# Substitutions in an antibody Fv against a mycobacterial membrane protein

The target was an alanine and proline rich membrane protein from the Mycobacterium simiae complex, possibly one domain of it.

Target sequence: MGLLAVATSSRQVFDAGSRYLSTKLAEQPATPPDLAAAIQKLANIYQQLAIDYLAEAPDSETNPLIRAGTDAHTTIEGLCK

Starting Fv: VH: QVQLVQSGAEVKKPGSSVKVSCKASGGTSKLGLLSWVRQAPGQGLEWMGWIIAVFGITNYAQKFQGRVIITADESSNTAYMELNSLKSEDTAVYYCAKEAHDDIILIILSLSFAFAIWGQGTMVTVSS VL: DIVLTQTPLSLPVSLGDQASISCRSSQSLSKGYLSDSLHWYLQKPGQSPKLLIYKVSNRASGVPDRFSGSGSGTDFTLKISRVEAEDLGVYFCSQAILNLPVTFGAGTKLELK

Predicted structure:
Amino acid sequence: MGLLAVATSSRQVFDAGSRYLSTKLAEQPATPPDLAAAIQKLANIYQQLAIDYLAEAPDSETNPLIRAGTDAHTTIEGLCK
Amino acid sequence: QVQLVQSGAEVKKPGSSVKVSCKASGGTSKLGLLSWVRQAPGQGLEWMGWIIAVFGITNYAQKFQGRVIITADESSNTAYMELNSLKSEDTAVYYCAKEAHDDIILIILSLSFAFAIWGQGTMVTVSS
Amino acid sequence: DIVLTQTPLSLPVSLGDQASISCRSSQSLSKGYLSDSLHWYLQKPGQSPKLLIYKVSNRASGVPDRFSGSGSGTDFTLKISRVEAEDLGVYFCSQAILNLPVTFGAGTKLELK
């Protein structure tokens, strides 16, 4: 808890987010293919961020993933309109 | 506009517990990332922890680890803070506070958050 | 944990004065995910805190442009170009990111001379 709490919190948040997205996608099999693909991409990005934060990856590796996640979220919002 | 409405003031004895509620209402309100912050009389602000209810995860300040339990009921848009083994030093106003956006997916990608919306506060007095 | 040190702790002013409040962090906030994590709040007597400035320099909705925030690294500043009566109260700086404990400065009381 103490020594790894900060890194674990980031890993836990992104890991939880990835599981949430995957679960919601599995619960909604009628999801349109474009939307399903965008949600799966975001879930994969979250999973990679969780791994990178556990491994204490540098900003040069995590920042592009944060940007890609933001872009995927924007795609999802556009498809849900 | 989104509002956070908290339960009323409480007077407690040392060794007991308190559970404060915080309901999000107005607009298309959801809990999102919600924190509890307290302020002892005449003193500054002290963060207790946050909850991301949709993910089922919490994060507590080390000082309160083992004594605080933060929970939420998404169906009623209500968060709760329970503080156990109360001491006189726990006498404070307890606030819930949250980010302006309800979209937790976007909030966690920014990694940084601010308390844009605050409840009215709940005075908890611990005395013999 | 990141310690935030505010100066001064008390700032007596006359209405119309320029006011400046400093917040210094124990760690640089210019690293990766720590950047943009510094915020300012105003608490008036008997009220909840209100967000003024988020992510160093962005004014929250409804906050007048006489409030400005600046800084980087370990040193941050809140400025009020002309103090009005409604600006009196206690100002707190804060840092908040998901993977660190949230911390607050001790507060600066802006009060009339």

The starting design sat against a largely helical surface. Heavy CDR-H2 covered target Val13, Ala16, Gly17 and Tyr20, while the hydrophobic CDR-H3 stretched from target Val13 and Phe14 across Tyr46 to His73. The light chain met target Val6, Ser10, Tyr53 and Asp59.

All structures and effects described here were computed, with the modelled interface as the basis for comparison, and none was measured. Residues are numbered sequentially along each chain. Each variant was made from the best design so far, called the reference.

Variant 1. Heavy I105V and L106R altered CDR-H3. Ile105 had touched target Leu21, Tyr46 and His73, and Leu106 had touched His73. Predicted affinity was essentially unchanged, and the reference stood. Arg106 gained a hydrogen bond to His73 and a salt bridge with target Glu77, while the shorter Val105 lost Leu21. Gain and loss may have cancelled.

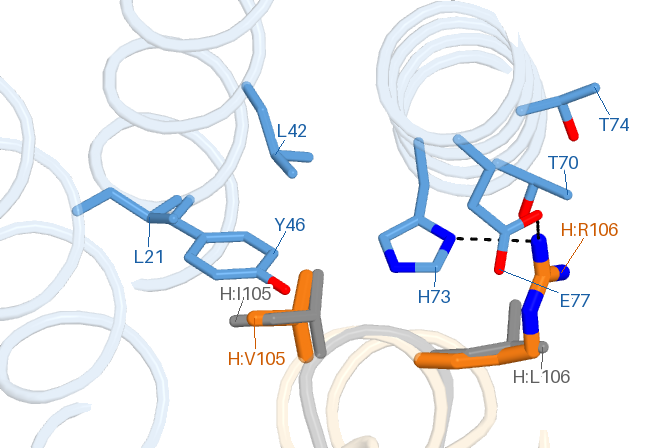
Heavy I105V and L106R beside target Leu21, Tyr46, His73 and Glu77, with old side chains gray, new ones orange and target residues blue. Only one of the repeated predictions is pictured each time, with dashes for its possible hydrogen bonds; a bond that most other predictions lack is treated as absent in the text.

Variant 2. Heavy F55Y, D103S and L106F came together. Phe55 had covered target Ala16, Gly17 and Tyr20. Asp103 had hydrogen-bonded to target His73, which Leu106 also touched. Computed binding went down. Tyr55 kept its neighbours, but Ser103 and Phe106 only grazed His73, suggesting a weakened hold on that helix.

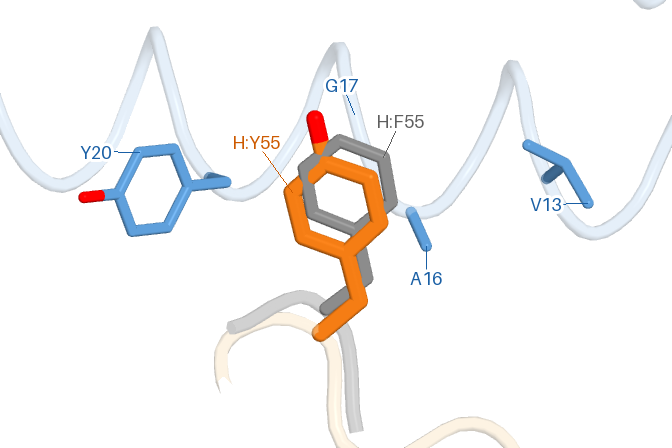
Heavy F55Y with target Val13, Ala16, Gly17 and Tyr20.

Variant 3. Heavy I52K and I105S replaced one isoleucine that brushed target Val13 and another that rested on target Leu21, Tyr46 and His73. Predicted affinity fell sharply. The complex could not be modelled reliably, so the cause is uncertain, although both substitutions put polar groups beside largely nonpolar surface.

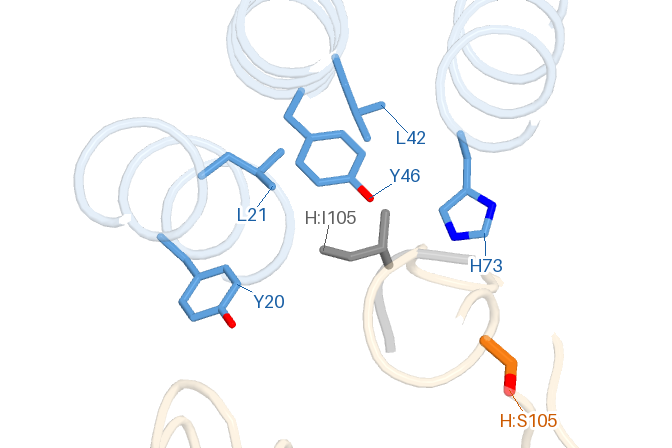
Heavy I105S, overlaid on the reference pose, near target Tyr20, Leu21, Tyr46 and His73.

Variant 4. Heavy I107T was combined with light K31G and N99D. Ile107 had no lasting target contact, Lys31 skimmed target Asp59, and Asn99 touched target Val6 and hydrogen-bonded to Ser10. The variant scored above the reference and replaced it, carrying all three substitutions forward. Asp99 added a hydrogen bond to the Ser10 backbone, plausibly because a carboxylate readily accepts bonds from backbone amides. Heavy Phe55 also gained target Val13, and heavy Ile105 gained Tyr20. No substitution could be credited alone.

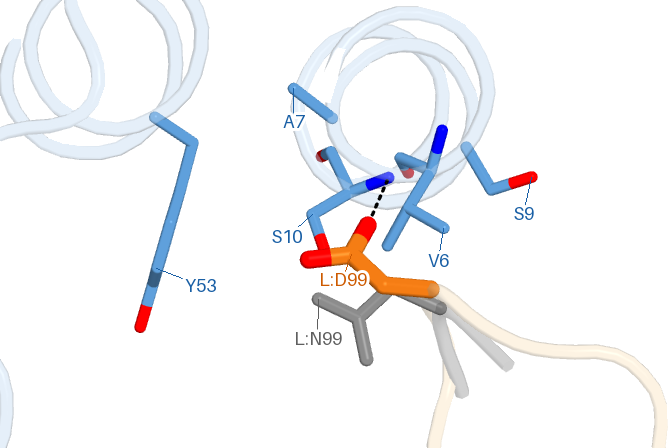
Light N99D with target Val6, Ser9 and Ser10.

Variant 5. Heavy I52Y and D103Y put aromatic rings in place of a contact with target Val13 and the hydrogen bond to target His73. Computed binding dropped steeply. Tyr52 still met Val13, and Tyr103 lay against His73 and Glu77, but the hydrogen bond was gone. Heavy Phe55 and Ile57 each lost a contact, perhaps displaced by the bulkier Tyr52.

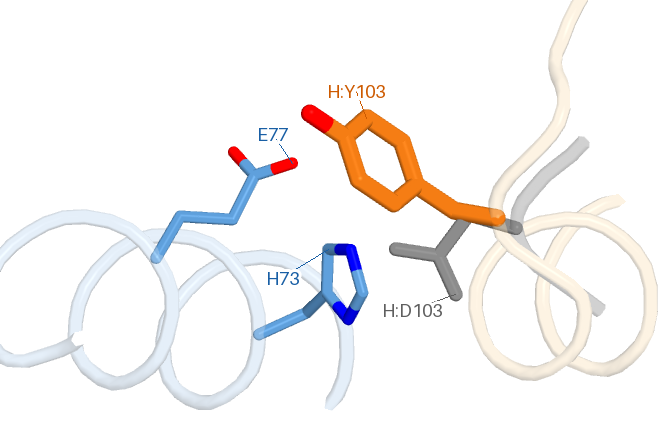
Heavy D103Y with target His73 and Glu77.

Variant 6. Heavy D103Y and L109V were joined by light L100Q. The original residues had contacted target His73, Tyr46 and Gly69, and Val6, respectively. This variant scored far below the reference. Val109 added target Ile66, but Tyr103 made no persistent contact and Gln100 scarcely reached Val6. Heavy Ile105 also left His73, so the interface had probably loosened at both ends.

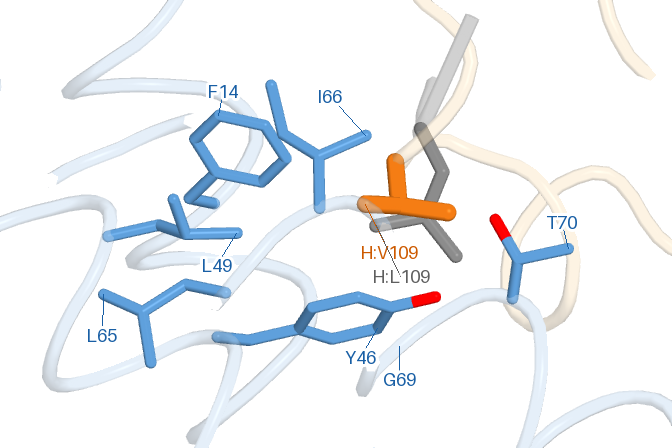
Heavy L109V among target Phe14, Tyr46, Ile66 and Gly69.

Variant 7. Heavy D103N removed the charge from the partner of target His73, and heavy L111V shortened a side chain nestled against target Phe14, Tyr53 and Ile66. Predicted affinity fell a long way. Asn103 kept the hydrogen bond, whereas Val111 retained only a faint touch on Tyr53. Lost hydrophobic contact was a likely cause, though the missing charge may also have mattered.

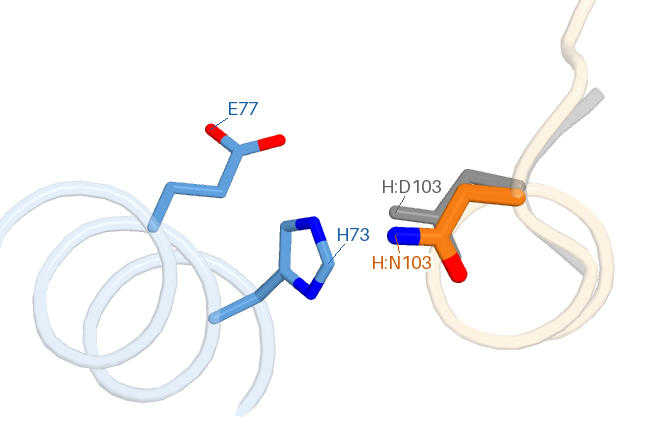
Heavy D103N with target His73 and Glu77.

Variant 8. Heavy I57R accompanied light L98N and L100D. Ile57 had rested on target Val13 and Ala16, Leu98 had brushed target Ser9, Ser10 and Val13, and Leu100 had touched target Val6. Computed binding went far down. No dependable pose emerged, possibly because three hydrophobic side chains near nonpolar target residues had become polar or charged.

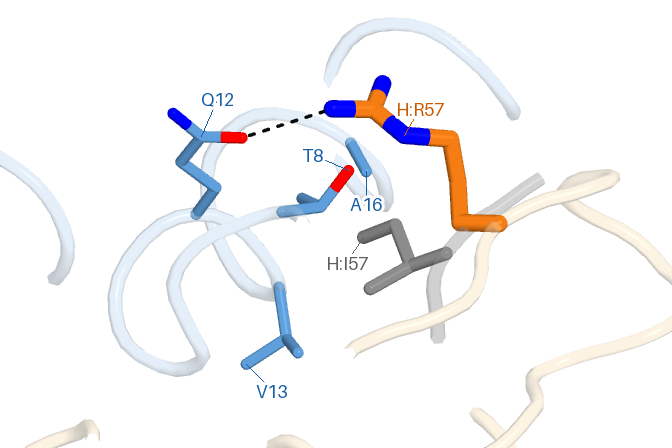
Heavy I57R near target Gln12, Val13 and Ala16.

Variant 9. Heavy D103G deleted the side chain bonded to target His73, and light L98Y enlarged one that skimmed target Ser9, Ser10 and Val13. The pair scored below the reference. Tyr98 settled against Val13, but this apparently did not make up for the loss of His73 by Gly103 and of target Tyr20 by heavy Ile105.

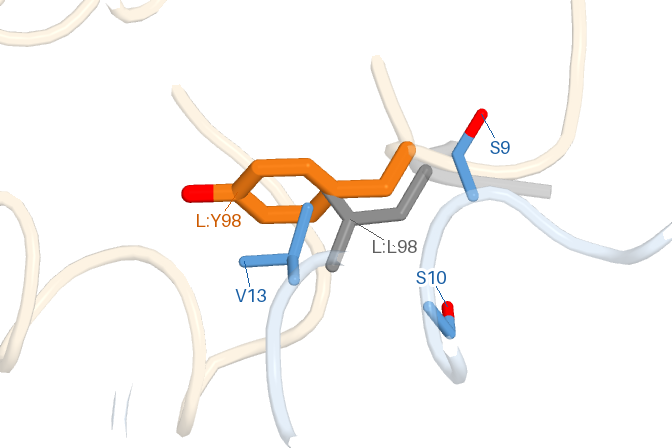
Light L98Y with target Ser9, Ser10 and Val13.

Variant 10. Heavy F55I and I105A reduced two side chains. Phe55 had spanned target Val13, Ala16, Gly17 and Tyr20, and Ile105 had met target Tyr20, Leu21, Tyr46 and His73. Predicted affinity fell. Ile55 held only Ala16 and Tyr20, and Ala105 kept just the backbone hydrogen bond to Tyr46. The smaller residues probably left nonpolar surface uncovered.

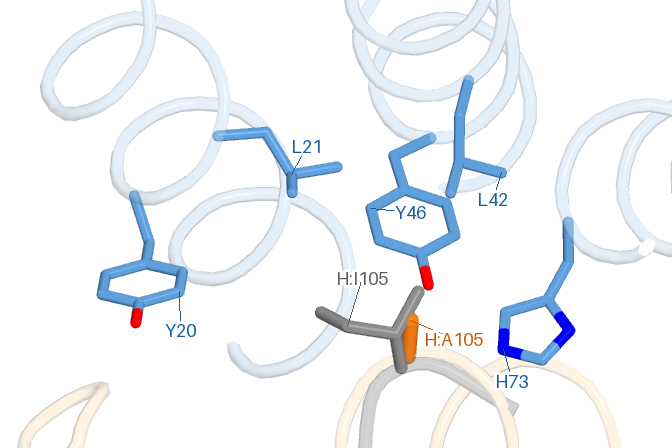
Heavy I105A with target Tyr20, Leu21, Tyr46 and His73.

Variant 11. Heavy D103E and I105L, with light L98I, changed the partner of target His73, the residue against target Tyr20, Leu21, Tyr46 and His73, and a marginal contact near target Ser9. Computed binding held about level, leaving the reference in place. Glu103 preserved the hydrogen bond, Leu105 kept all but His73, and Ile98 met Ser9 and Val13. Similar chemistry seemingly did similar work.

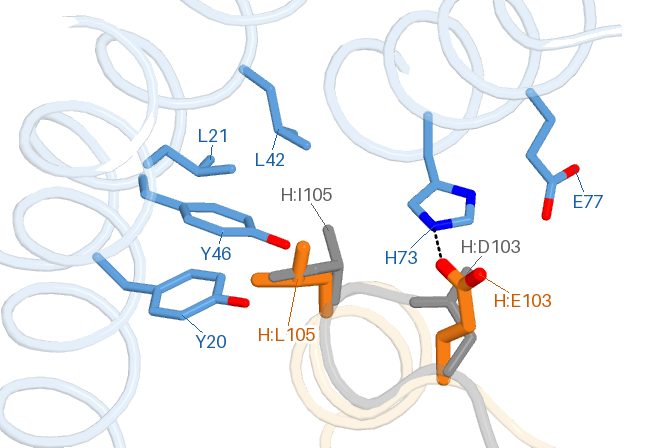
Heavy I105L and D103E with target Tyr20, Leu21, Tyr46, His73 and Glu77.

Variant 12. Heavy D103E and L106E replaced two residues touching target His73, and light L100Q replaced one touching target Val6. Computed binding declined. Gln100 stayed on Val6 and Glu106 on His73, but Glu106 lay close to target Glu77, and Glu103 no longer held the target. Repulsion among the clustered carboxylates may explain why Glu103 behaved differently here.

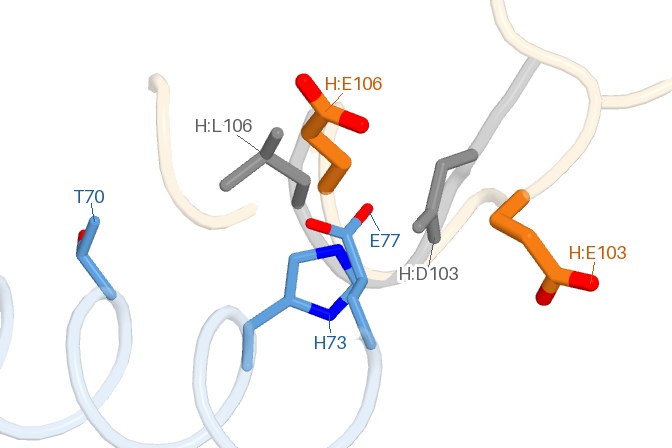
Heavy L106E and D103E with target Thr70, His73 and Glu77.

Variant 13. Heavy T28N changed a CDR-H1 residue with no regular target contact, and heavy I105F changed the one against target Tyr20, Leu21, Tyr46 and His73. Predicted affinity rose, and both substitutions entered the reference. Phe105 gave up His73 but kept the other three and the backbone hydrogen bond to Tyr46. Its ring probably filled this hydrophobic site more fully. Asn28 stayed off the target, although an indirect contribution could not be excluded.

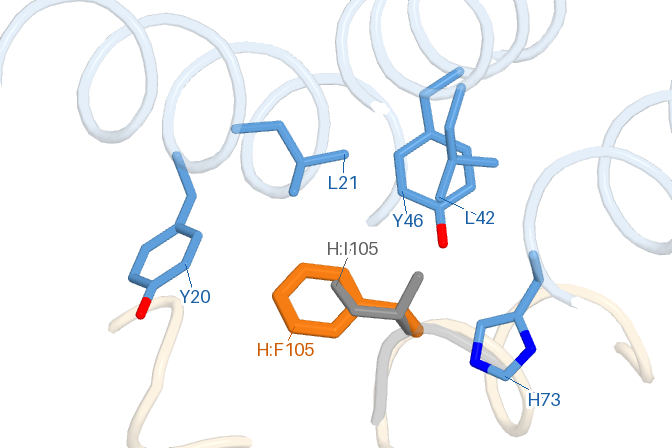
Heavy I105F with target Tyr20, Leu21, Leu42 and Tyr46.

Variant 14. Heavy A53P and I57V both lay in CDR-H2. Ala53 had no sustained target contact, and Ile57 by now touched target Gln12 and Val13. Computed binding went up, making this the new reference. Val57 kept both contacts, Pro53 made none, and heavy Trp50 gained Val13. Proline may have steadied the loop, but the contacts explained little.

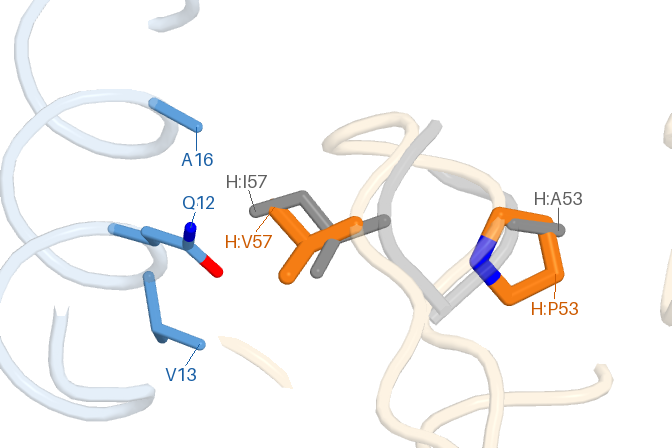
Heavy I57V and A53P near target Gln12, Val13 and Ala16.

Variant 15. Heavy D103H and L106T changed two partners of target His73, while heavy I108K changed a residue set against target Val13, Phe14 and Tyr46. The result scored well below the reference. Its placement on the target was uncertain. Burying a lysine among those nonpolar side chains would be costly, though the other substitutions may have contributed.

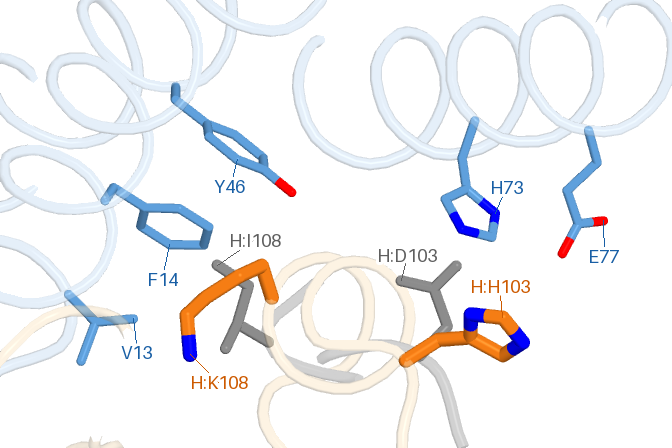
Heavy I108K and D103H near target Val13, Phe14, Tyr46 and His73.

Variant 16. Heavy F55Q replaced the ring lying from target Val13 to Tyr20, and heavy L109F enlarged a residue touching target Phe14, Tyr46 and Gly69. Predicted affinity dropped greatly. The model gave no trustworthy arrangement. Glutamine may have covered the nonpolar helix face poorly, and Phe109 may have been too large for its site.

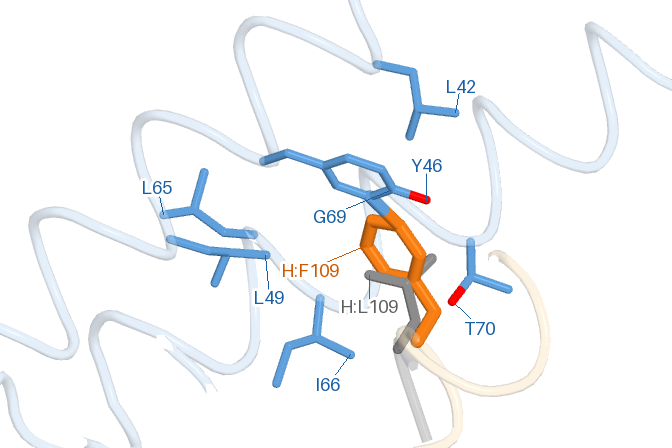
Heavy L109F near target Tyr46, Leu49, Ile66 and Gly69.

Variant 17. Heavy F55M and L111N changed the residue over target Val13, Ala16, Gly17 and Tyr20 and the one against target Phe14, Tyr53 and Ile66. Computed binding went down markedly. Met55 retained only Ala16 and Gly17, and Asn111 disengaged. Heavy Trp50 and Asn59 also lost target Ser9, suggesting that giving up two hydrophobic anchors disturbed the wider interface.

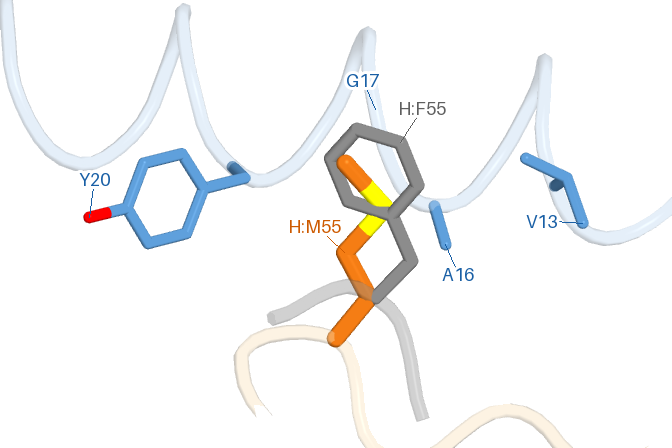
Heavy F55M with target Val13, Ala16, Gly17 and Tyr20.

Variant 18. Heavy F105P, L106F and L109V reshaped CDR-H3. Phe105 had touched target Tyr20, Leu21 and Tyr46, Leu106 target His73, and Leu109 target Phe14, Tyr46 and Gly69. The variant scored below the reference. Phe106 added target Leu21, Leu42 and Ile76, but Pro105 kept only its backbone bond to Tyr46 alongside Tyr20 and Leu21, and Val109 merely grazed Phe14. Thinner coverage of Tyr46 probably outweighed the gain.

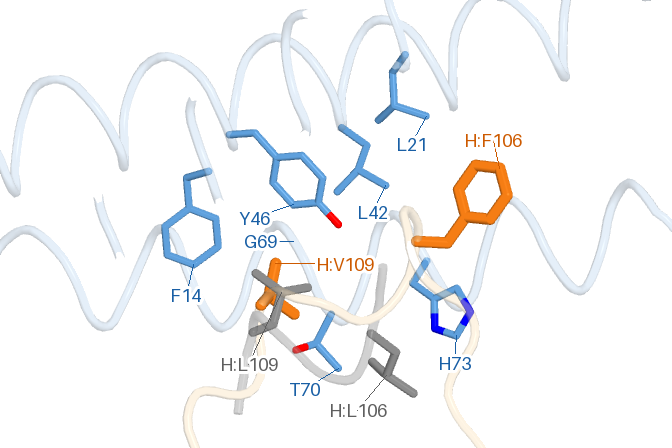
Heavy L109V and L106F with target Phe14, Leu21, Leu42, Tyr46 and His73.

The best design was variant 14, whose predicted affinity stood far above that of the start, with a confidently modelled interface. It carried heavy T28N, A53P, I57V, I105F and I107T, and light K31G and N99D.

Final Fv: VH: QVQLVQSGAEVKKPGSSVKVSCKASGGNSKLGLLSWVRQAPGQGLEWMGWIIPVFGVTNYAQKFQGRVIITADESSNTAYMELNSLKSEDTAVYYCAKEAHDDIFLTILSLSFAFAIWGQGTMVTVSS VL: DIVLTQTPLSLPVSLGDQASISCRSSQSLSGGYLSDSLHWYLQKPGQSPKLLIYKVSNRASGVPDRFSGSGSGTDFTLKISRVEAEDLGVYFCSQAILDLPVTFGAGTKLELK

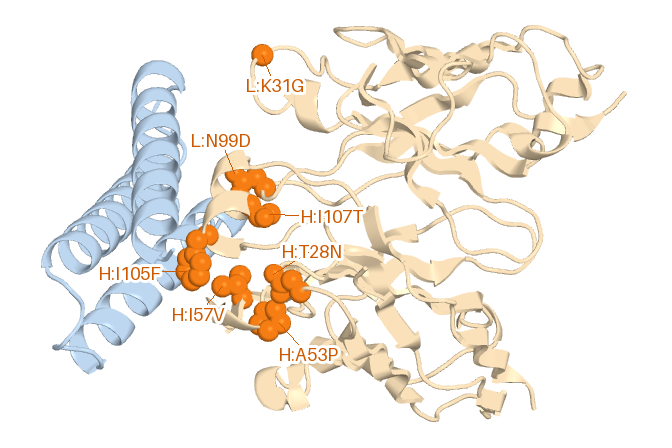
The final complex, with the target pale blue, the Fv pale orange and side chains that differ from the start as orange spheres.

For this target, the predictions favored broad hydrophobic coverage. In the heavy chain, this meant an aromatic ring at 55 over target Val13 to Tyr20, and a large nonpolar residue at 105, best seen with phenylalanine, against target Tyr20, Leu21 and Tyr46. Aliphatic heavy Ile108, Leu109 and Leu111 together covered target Phe14, Tyr46, Tyr53 and Ile66, while small hydrophobic residues at heavy 52 and 57 met target Val13.

At the edges, the models favored carboxylates that could accept hydrogen bonds: light Asp99 at target Ser9 and Ser10, and heavy Asp103 at target His73, despite nearby Glu77. They argued against shrinking the hydrophobic anchors, making them polar or charged, or adding a further acid near Glu77. Because every variant combined substitutions, these preferences are inferences from patterns across the variants.